Antibody Fv design against a Bradyrhizobium muconolactone isomerase domain-containing protein

The target, a muconolactone isomerase domain-containing protein from Bradyrhizobium: MKVIAIGNIGKAPTPEQRQQIMPREVPATLKLYLDGKIEQFWFRQDKPGVVFLMNVESLEQAKATVDALPLVTDGFATYELMQVGPLAPLGMLIQGK

The starting Fv, with heavy (HC) and light (LC) chains each numbered sequentially: VH: EVQLQESGAELMKPGASVKISCKATGYNFLNNFLEWIKQRPGHSLEWIGEIFPLVLLAYYNEKVKGKVTFTADASSNTAYMQLSSLTSEDSAVYYCARITPSRDYWGQGTTLTVSS VL: DIELTQSPATLSVTPGDSVSLSCRASQSIEDLLHWYQQKSHESPRLLIKYATQLQSGIPSRFSGSGSGTDFTLSINSVETEDFGVYFCQQVESFPRTFGGGTKLDIK

Predicted starting complex, target first:
């Protein structure tokens, strides 16, 4: 299933906290990409954070996956999850032709 | 040994753009933050921002939003800072720096002079 | 942005004197303050992290104290190599900000 995960930074890490966390956070995120659990990722342009397009088996798996990231376990980030799918009208167009 | 080598001094006209480089050696450049700091003559130090080169994650001081862009080149271990629409207020020494728990490393500084 | 006010702006002393440099924050920053030294025509050098933690290779005549809004850098028995400008920096929040500096001059 496809899940949009919207990352929110609550309390910003101090400069040194960021320098200690990001060398763990970035490789962990890239591993999720290589494992196929993250298909795409973006930096937010409205405020600090990231957005993931996830491919997982359930919302529970999506939540467990993002909650294991260092920024979440260290208390700096949270993720809002939204299951998504194809637009129904697009599916009707393919069959109707 | 850790070294940060900046590009040479620049003399620019108002309205132009400039790109200052910082070549890093002696540590894992991609997986560490690099900071940029400005010092105008007779003024204090001003934090411009930082970049995490592995994924080009950049944070900017809001005061320089739209003025400054950070980039990095993994193949040469070089960070870049581009300044656009130059004015006399941009005349300064620009440092790149890496600060670790145990010590700090600084480039030698790049002097930018913007004159009409 | 958090403002840092350093005083005095200039301090003229004779080698061997003991001095104290002040840094005041516009709001509490706990102990999240660093001190830097900059000699003429050189890059800054980190002296003290987190108000009190002396960095490796920095002489023990340097010390830091304070928390909250009021911070002090102390130099016990100033040496000729200590002349230059001293900056405080807060690292509690972005953007990181520096004080205006205190110039330590020979009298």
């Amino acid at each position: 299933m496809k899940v949009i995960a919207i990352g929110n930074i609550g309390k910003a890490p101090t400069p040194e906290q960021r320098q200690q966390i990001m060398p763990r956070e970035v490789p962990a995120t890239l591993k999720l990409y290589l494992d196929g659990k993250i298909e795409q990722f973006w930096f937010r342009q409205d405020k600090p954070g990231v957005v993931f397009l996830m491919n997982v088996e359930s919302l529970e798996q999506a939540k467990a996956t993002v909650d294991a990231l260092p920024l979440v376990t260290d208390g700096f980030a949270t993720y809002e999850l939204m299951q998504v799918g194809p637009l129904a009208p697009l599916g009707m167009l393919i069959q109707g032709k | 040994e850790v070294q940060l080598q900046e590009s040479g001094a620049e003399l620019m006209k108002p309205g132009a753009s400039v790109k200052i480089s910082c070549k890093a050696t002696g540590y894992n450049f991609l997986n560490n933050f690099l900071e940029w700091i400005k010092q105008r003559p007779g003024h204090s130090l001003e934090w411009i921002g930082e970049i995490f080169p592995l994924v080009l994650l950049a944070y900017y001081n809001e005061k320089v939003k739209g003025k400054v862009t950070f980039t990095a080149d993994a193949s040469s271990n070089t960070a870049y800072m581009q300044l656009s629409s130059l004015t006399s207020e941009d005349s300064a020494v620009y440092y790149c720096a890496r600060i670790t728990p145990s010590r700090d490393y600084w480039g030698q500084g790049t002097t930018l002079t913007v004159s009409s | 942005d958090i403002e840092l006010t350093q005083s005095p702006a200039t301090l003229s002393v004779t080698p061997g004197d003991s001095v104290s440099l002040s840094c005041r924050a516009s709001q509490s920053i706990e102990d999240l303050l660093h001190w830097y030294q900059q000699k003429s025509h050189e890059s800054p050098r980190l002296l003290i992290k987190y108000a009190t933690q002396l960095q490796s290779g920095i002489p023990s005549r340097f010390s830091g104290s304070g928390s909250g809004t009021d911070f002090t850098l102390s130099i016990n028995s100033v040496e000729t190599e200590d002349f230059g400008v001293y900056f405080c920096q807060q690292v509690e929040s972005f953007p990181r900000t520096f004080g205006g500096g205190t110039k330590l001059d020979i009298k």

All structures and binding outcomes here are computed predictions, not measurements.

1. The first candidate is HC Asn31→Leu + HC Glu50→Asn + HC Leu57→Phe + LC Tyr50→Trp. In the starting design, these residues respectively lie against the target's Pro23, form a salt bridge with its Arg18, touch its Phe43 and hydrogen-bond to its Glu16. Predicted binding is far weaker. No reliable pose emerges; losing the salt bridge may contribute, but the four effects cannot be separated.

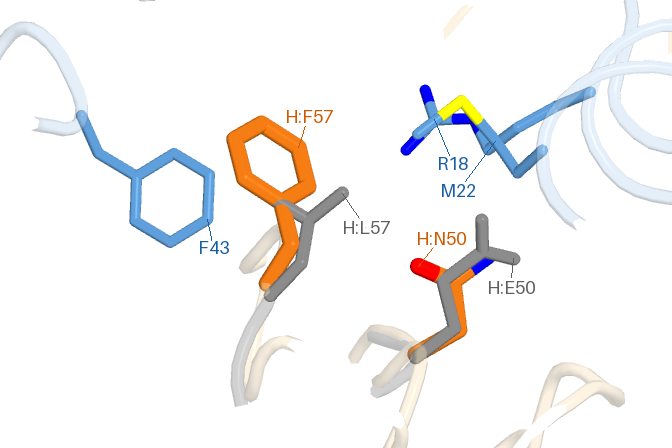
HC Leu57→Phe + HC Glu50→Asn overlaid on the earlier pose near target Arg18, Met22 and Phe43, with old side chains gray, new ones orange and target residues blue. Throughout, dashed lines are the polar contacts of just the one model drawn; the text follows the consensus of the predictions, so the two can differ.

2. HC Asn31→Val + HC Val55→Phe + LC Tyr50→Gln + LC Arg96→Tyr replaces residues that contact target Pro23, Val26, Glu16 and Pro15, in that order. The combination is predicted to impair binding severely. The Fv cannot be placed with confidence, perhaps because both chains' contacts are disturbed at once.

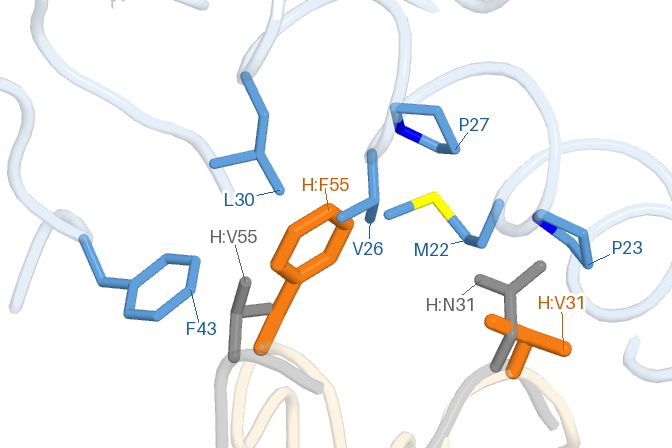
HC Val55→Phe + HC Asn31→Val overlaid on the earlier pose near target Pro23, Val26 and Phe43.

3. HC Pro101→Asp + LC Glu92→Asn changes two peripheral CDR3 residues, which graze target Gln20 and Thr14 respectively. Predicted binding is stronger, and both mutations are carried forward. The new residues remain peripheral, HC Asp101 near target Glu16 and Gln20, and LC Asn92 near target Ala12. The pose shifts, however: HC Asn32 and the HC Asn31 backbone now hydrogen-bond to target Gln19, while LC Phe94 leaves target Pro15. This repositioning may explain the gain better than either side chain's own contacts.

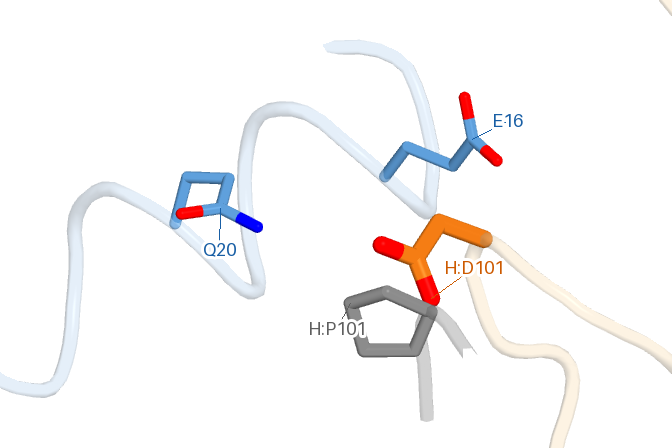
HC Pro101→Asp with target Glu16 and Gln20.

4. In HC Leu54→Val + HC Leu57→Asp, the first leucine brushes target Val26 and the second rests on target Phe43. Against the best design so far, predicted binding is much weaker. There is no dependable pose to inspect, but a carboxylate is probably a poor neighbor for this nonpolar patch.

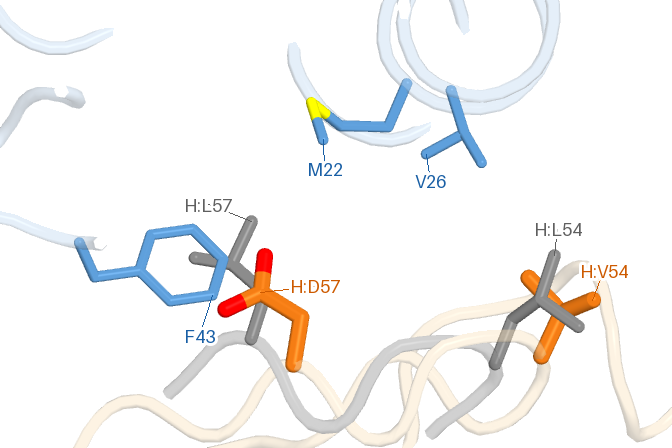
HC Leu57→Asp + HC Leu54→Val with target Met22, Val26 and Phe43.

5. The next candidate is HC Thr100→Ala + LC Tyr50→Arg. The threonine only skims target Glu16, whereas the tyrosine packs against and hydrogen-bonds to target Thr14 and Glu16. The pair is predicted to impair binding. Neither new residue keeps a stable contact, although LC His34 gains a hydrogen bond to target Glu16. The arginine does not form the salt bridge its charge might suggest, and either mutation could be responsible for the loss.

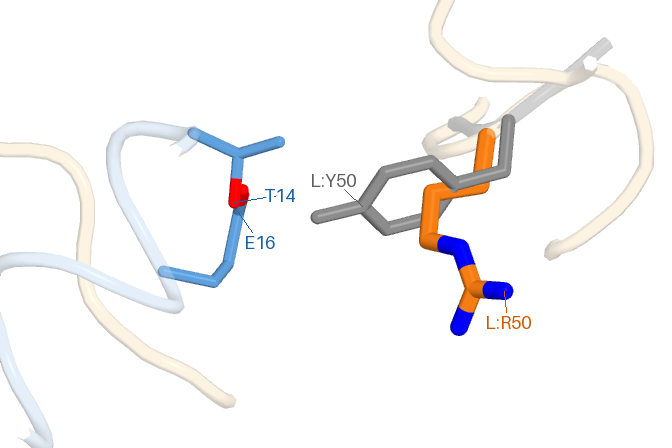
LC Tyr50→Arg with target Thr14 and Glu16.

6. LC Phe94→Asp replaces a CDR-L3 ring that now sits against target Ala12. This single mutation is predicted to improve binding and is kept. The aspartate forms a salt bridge with target Arg18, already the partner of HC Glu50, and this second complementary charge is the likely benefit. The pose also moves. HC Asn31 hydrogen-bonds to the target Pro23 backbone and reaches target Pro27, while HC Glu35 engages target Gln19 in place of HC Asn31 and HC Asn32.

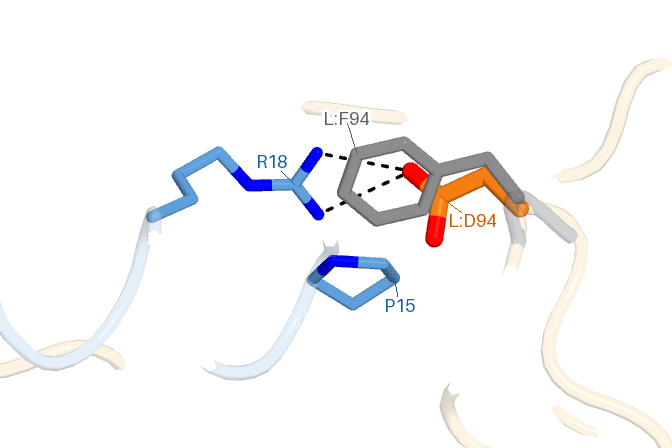
LC Phe94→Asp with target Pro15 and Arg18, the old binder overlaid on the new pose.

7. HC Asn31→Val + LC His34→Arg alters the asparagine that holds target Pro23 and Pro27, and a histidine in slight contact with target Glu16. Predicted binding is weaker. The arginine makes a salt bridge with target Glu16 and a hydrogen bond to target Gln19, but the valine retains only the Pro27 contact. Its side chain cannot hydrogen-bond to the target backbone, a loss that may outweigh the new ion pair.

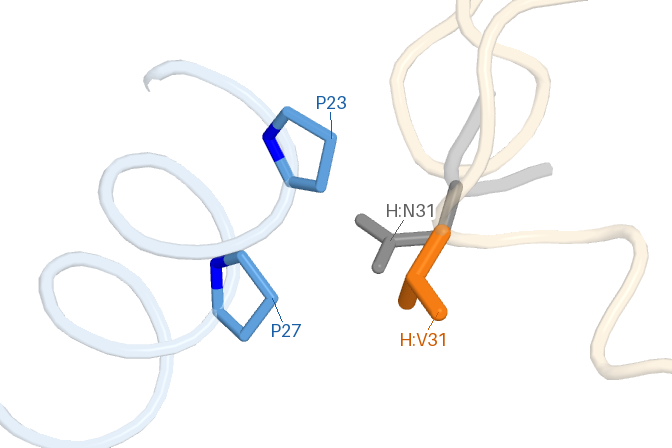
HC Asn31→Val with target Pro23 and Pro27.

8. This candidate carries HC Leu57→Lys + HC Asp101→Thr + LC Asn92→Leu + LC Asp94→Tyr. The old residues respectively touch target Phe43, sit near the like-charged target Glu16, graze target Thr14 and Pro15, and pair with target Arg18. Predicted binding is far weaker, and no convincing pose is found. Giving up the salt bridge and putting a charge beside the target's Phe43 are both plausible causes.

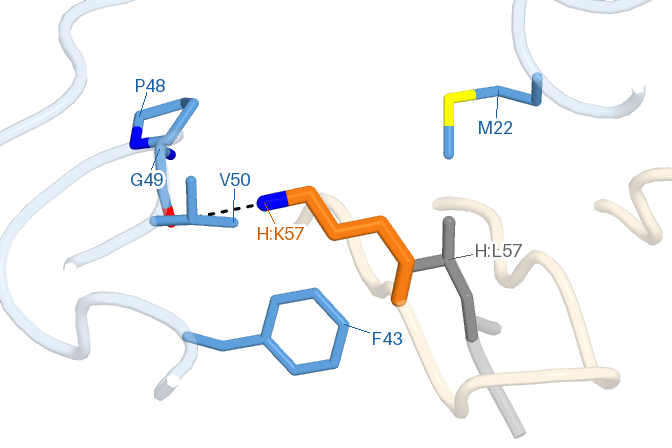
HC Leu57→Lys with target Met22, Phe43 and Pro48.

9. HC Tyr59→Ser changes a CDR-H2 ring that lies along target Arg18. The mutation is predicted to impair binding. Serine makes no lasting contact, which suggests that the target's arginine benefits from a broad surface to rest on as well as from acidic partners.

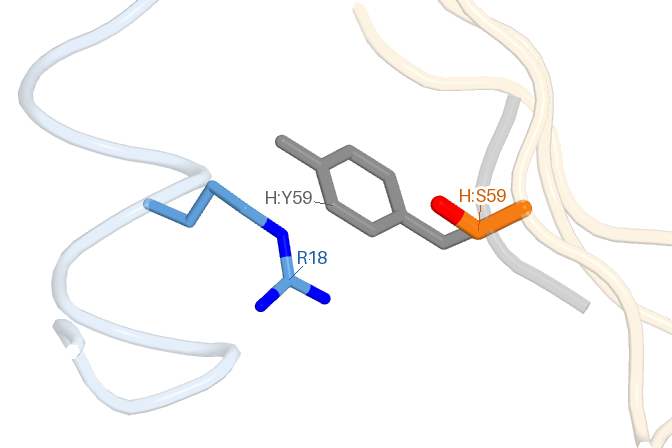
HC Tyr59→Ser with target Arg18.

10. HC Val55→Ile + LC Leu32→Ile + LC Val91→Ala + LC Ser93→Gly involves residues that pack against target Val26, Thr14 and Glu16 respectively, with the serine just touching target Pro15. Predicted binding is stronger, and all four join the best design so far. HC Ile55 spans target Val26 and Phe43, LC Ile32 meets target Glu16, and LC Ala91 adds a backbone-to-backbone hydrogen bond with that glutamate. LC Gly93 stays marginal. LC Tyr50 also bonds to target Gln20 and LC Asp94 touches target Pro15, although HC Glu35 and HC Glu50 release target Gln19 and LC Lys49 loses its salt bridge to target Glu16. Fuller hydrophobic contact and a closer approach by a trimmed CDR-L3 could both help; no mutation is tested alone.

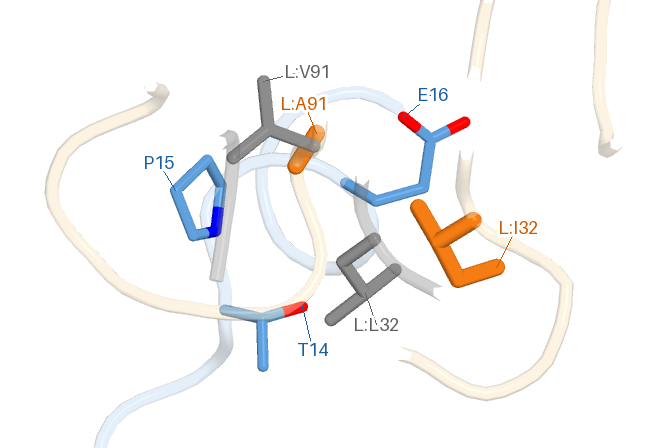
LC Val91→Ala + LC Leu32→Ile with target Thr14, Pro15 and Glu16.

11. HC Asn31→Thr is made on its own, where the asparagine hydrogen-bonds to the target Pro23 backbone and packs against Pro23 and Pro27. Predicted binding is weaker. Threonine loses the bond and only grazes the two prolines. As with valine earlier, a short, branched side chain seems unable to match the reach of the amide.

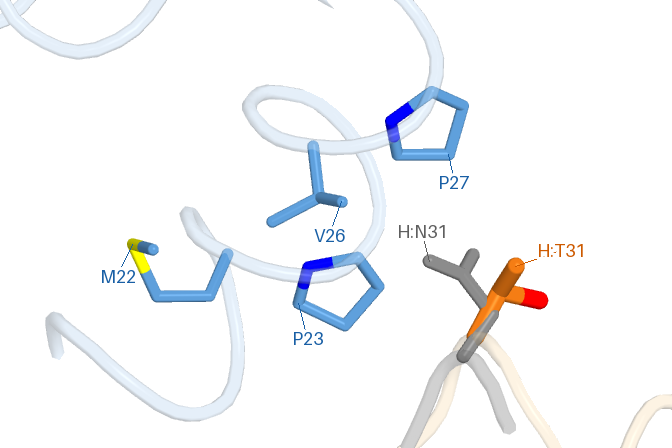
HC Asn31→Thr with target Pro23 and Pro27.

12. LC Ile32→His + LC His34→Arg changes two neighbors of target Glu16, the first packing against it and the second hydrogen-bonding to it. Together they are predicted to impair binding. LC His32 bonds to target Thr14 and Glu16, LC Arg34 again engages target Glu16 and Gln19, and LC Glu30 pairs with target Lys11, while LC Tyr50 loses its bond to Glu16. These mostly added contacts do not explain the result. Burying more polar groups may carry a cost.

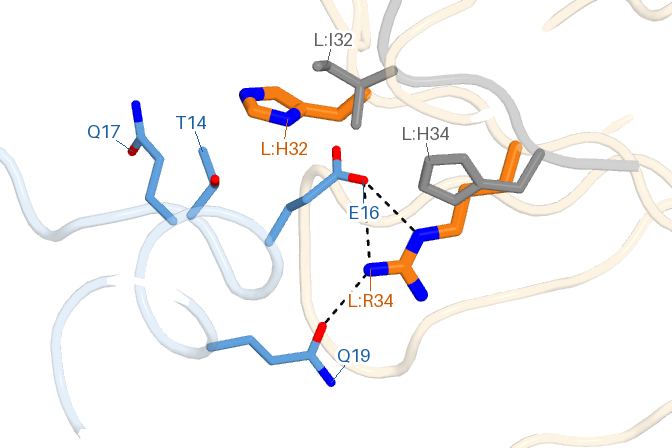
LC Ile32→His + LC His34→Arg with target Thr14, Glu16, Gln17 and Gln19.

13. LC Tyr50→Ser replaces a ring that lies against target Glu16 and hydrogen-bonds to both Glu16 and Gln20. Predicted binding is essentially unchanged, so the best design so far keeps its tyrosine. Serine hardly reaches the glutamate. The tyrosine's contacts appear dispensable in this design, perhaps because other LC residues already surround target Glu16.

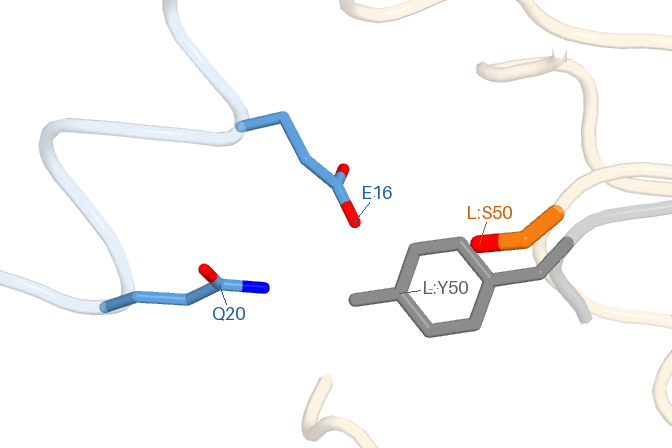
LC Tyr50→Ser with target Glu16 and Gln20.

14. The next candidate combines HC Phe52→Leu + HC Ile55→Leu + HC Tyr59→His + LC Tyr50→Phe. HC Phe52 covers target Met22, Pro23 and Val26, HC Ile55 touches target Val26 and Phe43, HC Tyr59 flanks target Arg18, and LC Tyr50 bonds to target Glu16 and Gln20. The set is predicted to impair binding sharply, leaving no trustworthy pose. Since LC position 50 tolerates serine, the three CDR-H2 mutations are the likelier cause, conservative though they look.

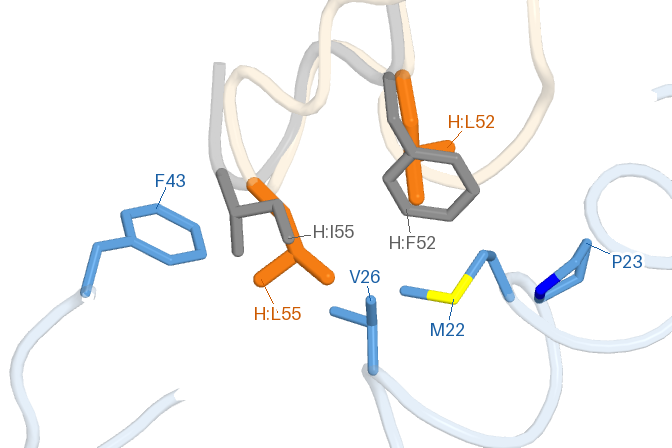
HC Ile55→Leu + HC Phe52→Leu overlaid on the earlier pose near target Met22, Pro23, Val26 and Phe43.

15. HC Phe52→Gly removes the side chain lying across target Met22, Pro23 and Val26. Predicted binding is far weaker. Glycine makes no stable contact, and HC Asn31 and HC Phe33 lose their packing against target Pro23 and Arg18 respectively. HC Leu57 reaches target Met22, and HC Glu35 and HC Glu50 bond to target Gln19, without making up the loss. The ring probably anchors this face of the target helix and steadies neighboring contacts.

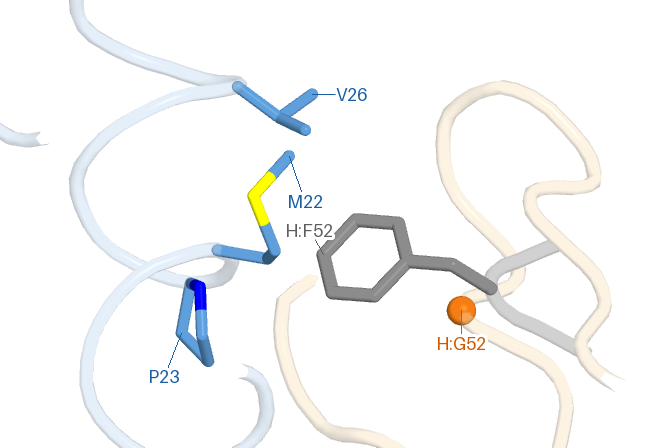
HC Phe52→Gly with target Met22, Pro23 and Val26.

16. HC Glu50→His + HC Ile55→Phe + HC Tyr59→Asp + HC Asp101→Leu changes, in order, a salt-bridge partner of target Arg18, the residue on target Val26 and Phe43, the ring beside target Arg18, and an acid near target Glu16. Predicted binding is much weaker, with no well-defined pose. Removing two of the arginine's partners together is a plausible reason, though the bulkier residue at HC position 55 may also fit badly.

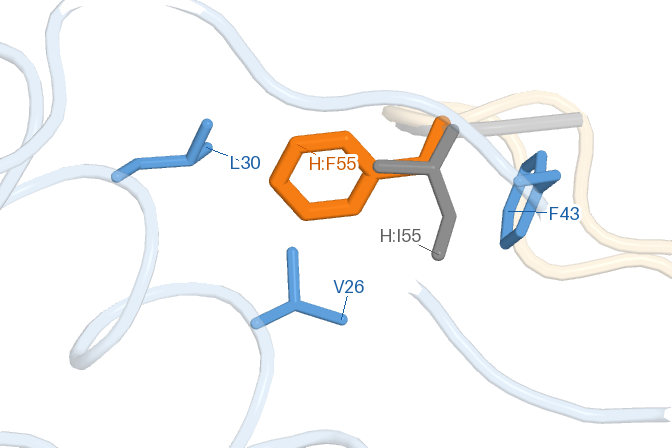
HC Ile55→Phe overlaid on the earlier pose near target Val26, Leu30 and Phe43.

17. HC Ile99→Asn changes a CDR-H3 residue whose backbone hydrogen-bonds to target Gln19. Predicted binding stays about the same, and the isoleucine is retained. Asparagine only brushes the glutamine, but HC Glu35 and HC Glu50 now bond to it and LC Arg96 forms a salt bridge with target Glu16. The lost and gained polar contacts may roughly cancel.

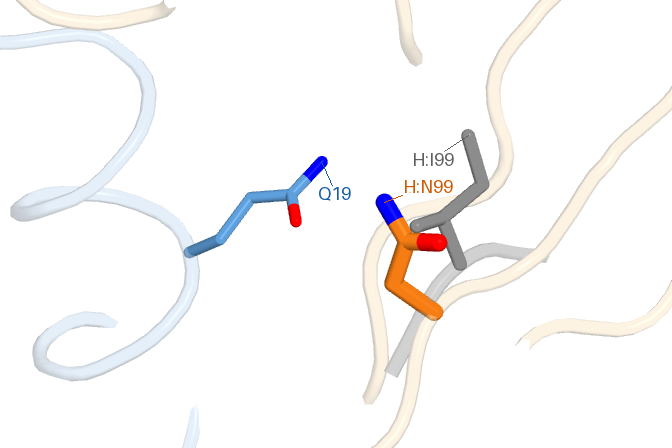
HC Ile99→Asn with target Gln19.

The best design overall is candidate 10, which carries HC Val55→Ile + HC Pro101→Asp + LC Leu32→Ile + LC Val91→Ala + LC Glu92→Asn + LC Ser93→Gly + LC Phe94→Asp. Its interface is modelled with confidence, and its predicted binding is far stronger than that of the starting design.

Its sequence is: VH: EVQLQESGAELMKPGASVKISCKATGYNFLNNFLEWIKQRPGHSLEWIGEIFPLILLAYYNEKVKGKVTFTADASSNTAYMQLSSLTSEDSAVYYCARITDSRDYWGQGTTLTVSS VL: DIELTQSPATLSVTPGDSVSLSCRASQSIEDILHWYQQKSHESPRLLIKYATQLQSGIPSRFSGSGSGTDFTLSINSVETEDFGVYFCQQANGDPRTFGGGTKLDIK

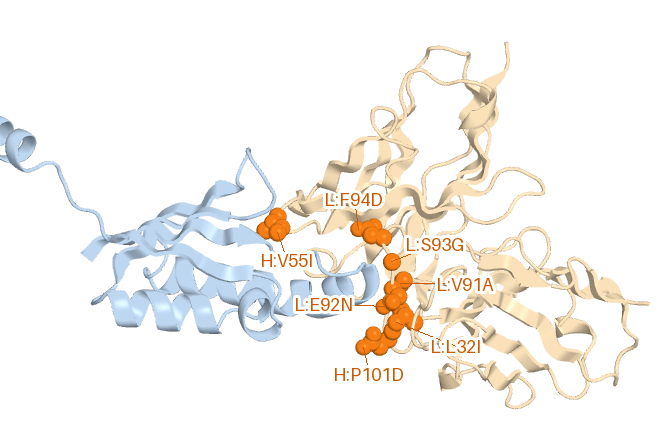
The whole final complex, with the target pale blue, the binder pale orange and side chains that differ from the start shown as orange spheres.

The predictions favor a binder that covers the target's helical stretch from Pro15 to Leu30, together with nearby Phe43. The nonpolar part calls for an aromatic ring at HC 52 over target Met22, Pro23 and Val26, flanked by HC Phe33 and aliphatic residues at HC 54 and 55. Asparagine suits HC 31, where it reaches the target Pro23 backbone. Target Arg18 is best served by acids at HC 50 and LC 94, with a tyrosine at HC 59 alongside. Near target Glu16, the favored design has isoleucine at LC 32, histidine at LC 34 and small residues at LC 91 and 93, though these are tested only in combinations. LC 50 tolerates serine and HC 99 asparagine.

The predictions argue most directly against stripping the rings from HC 52 or HC 59, or replacing the amide at HC 31 with a short, branched side chain. With less certainty, they also disfavor a charge at HC 57, phenylalanine at HC 55, loss of either acid beside target Arg18, and arginine at LC 34, even though it pairs with target Glu16.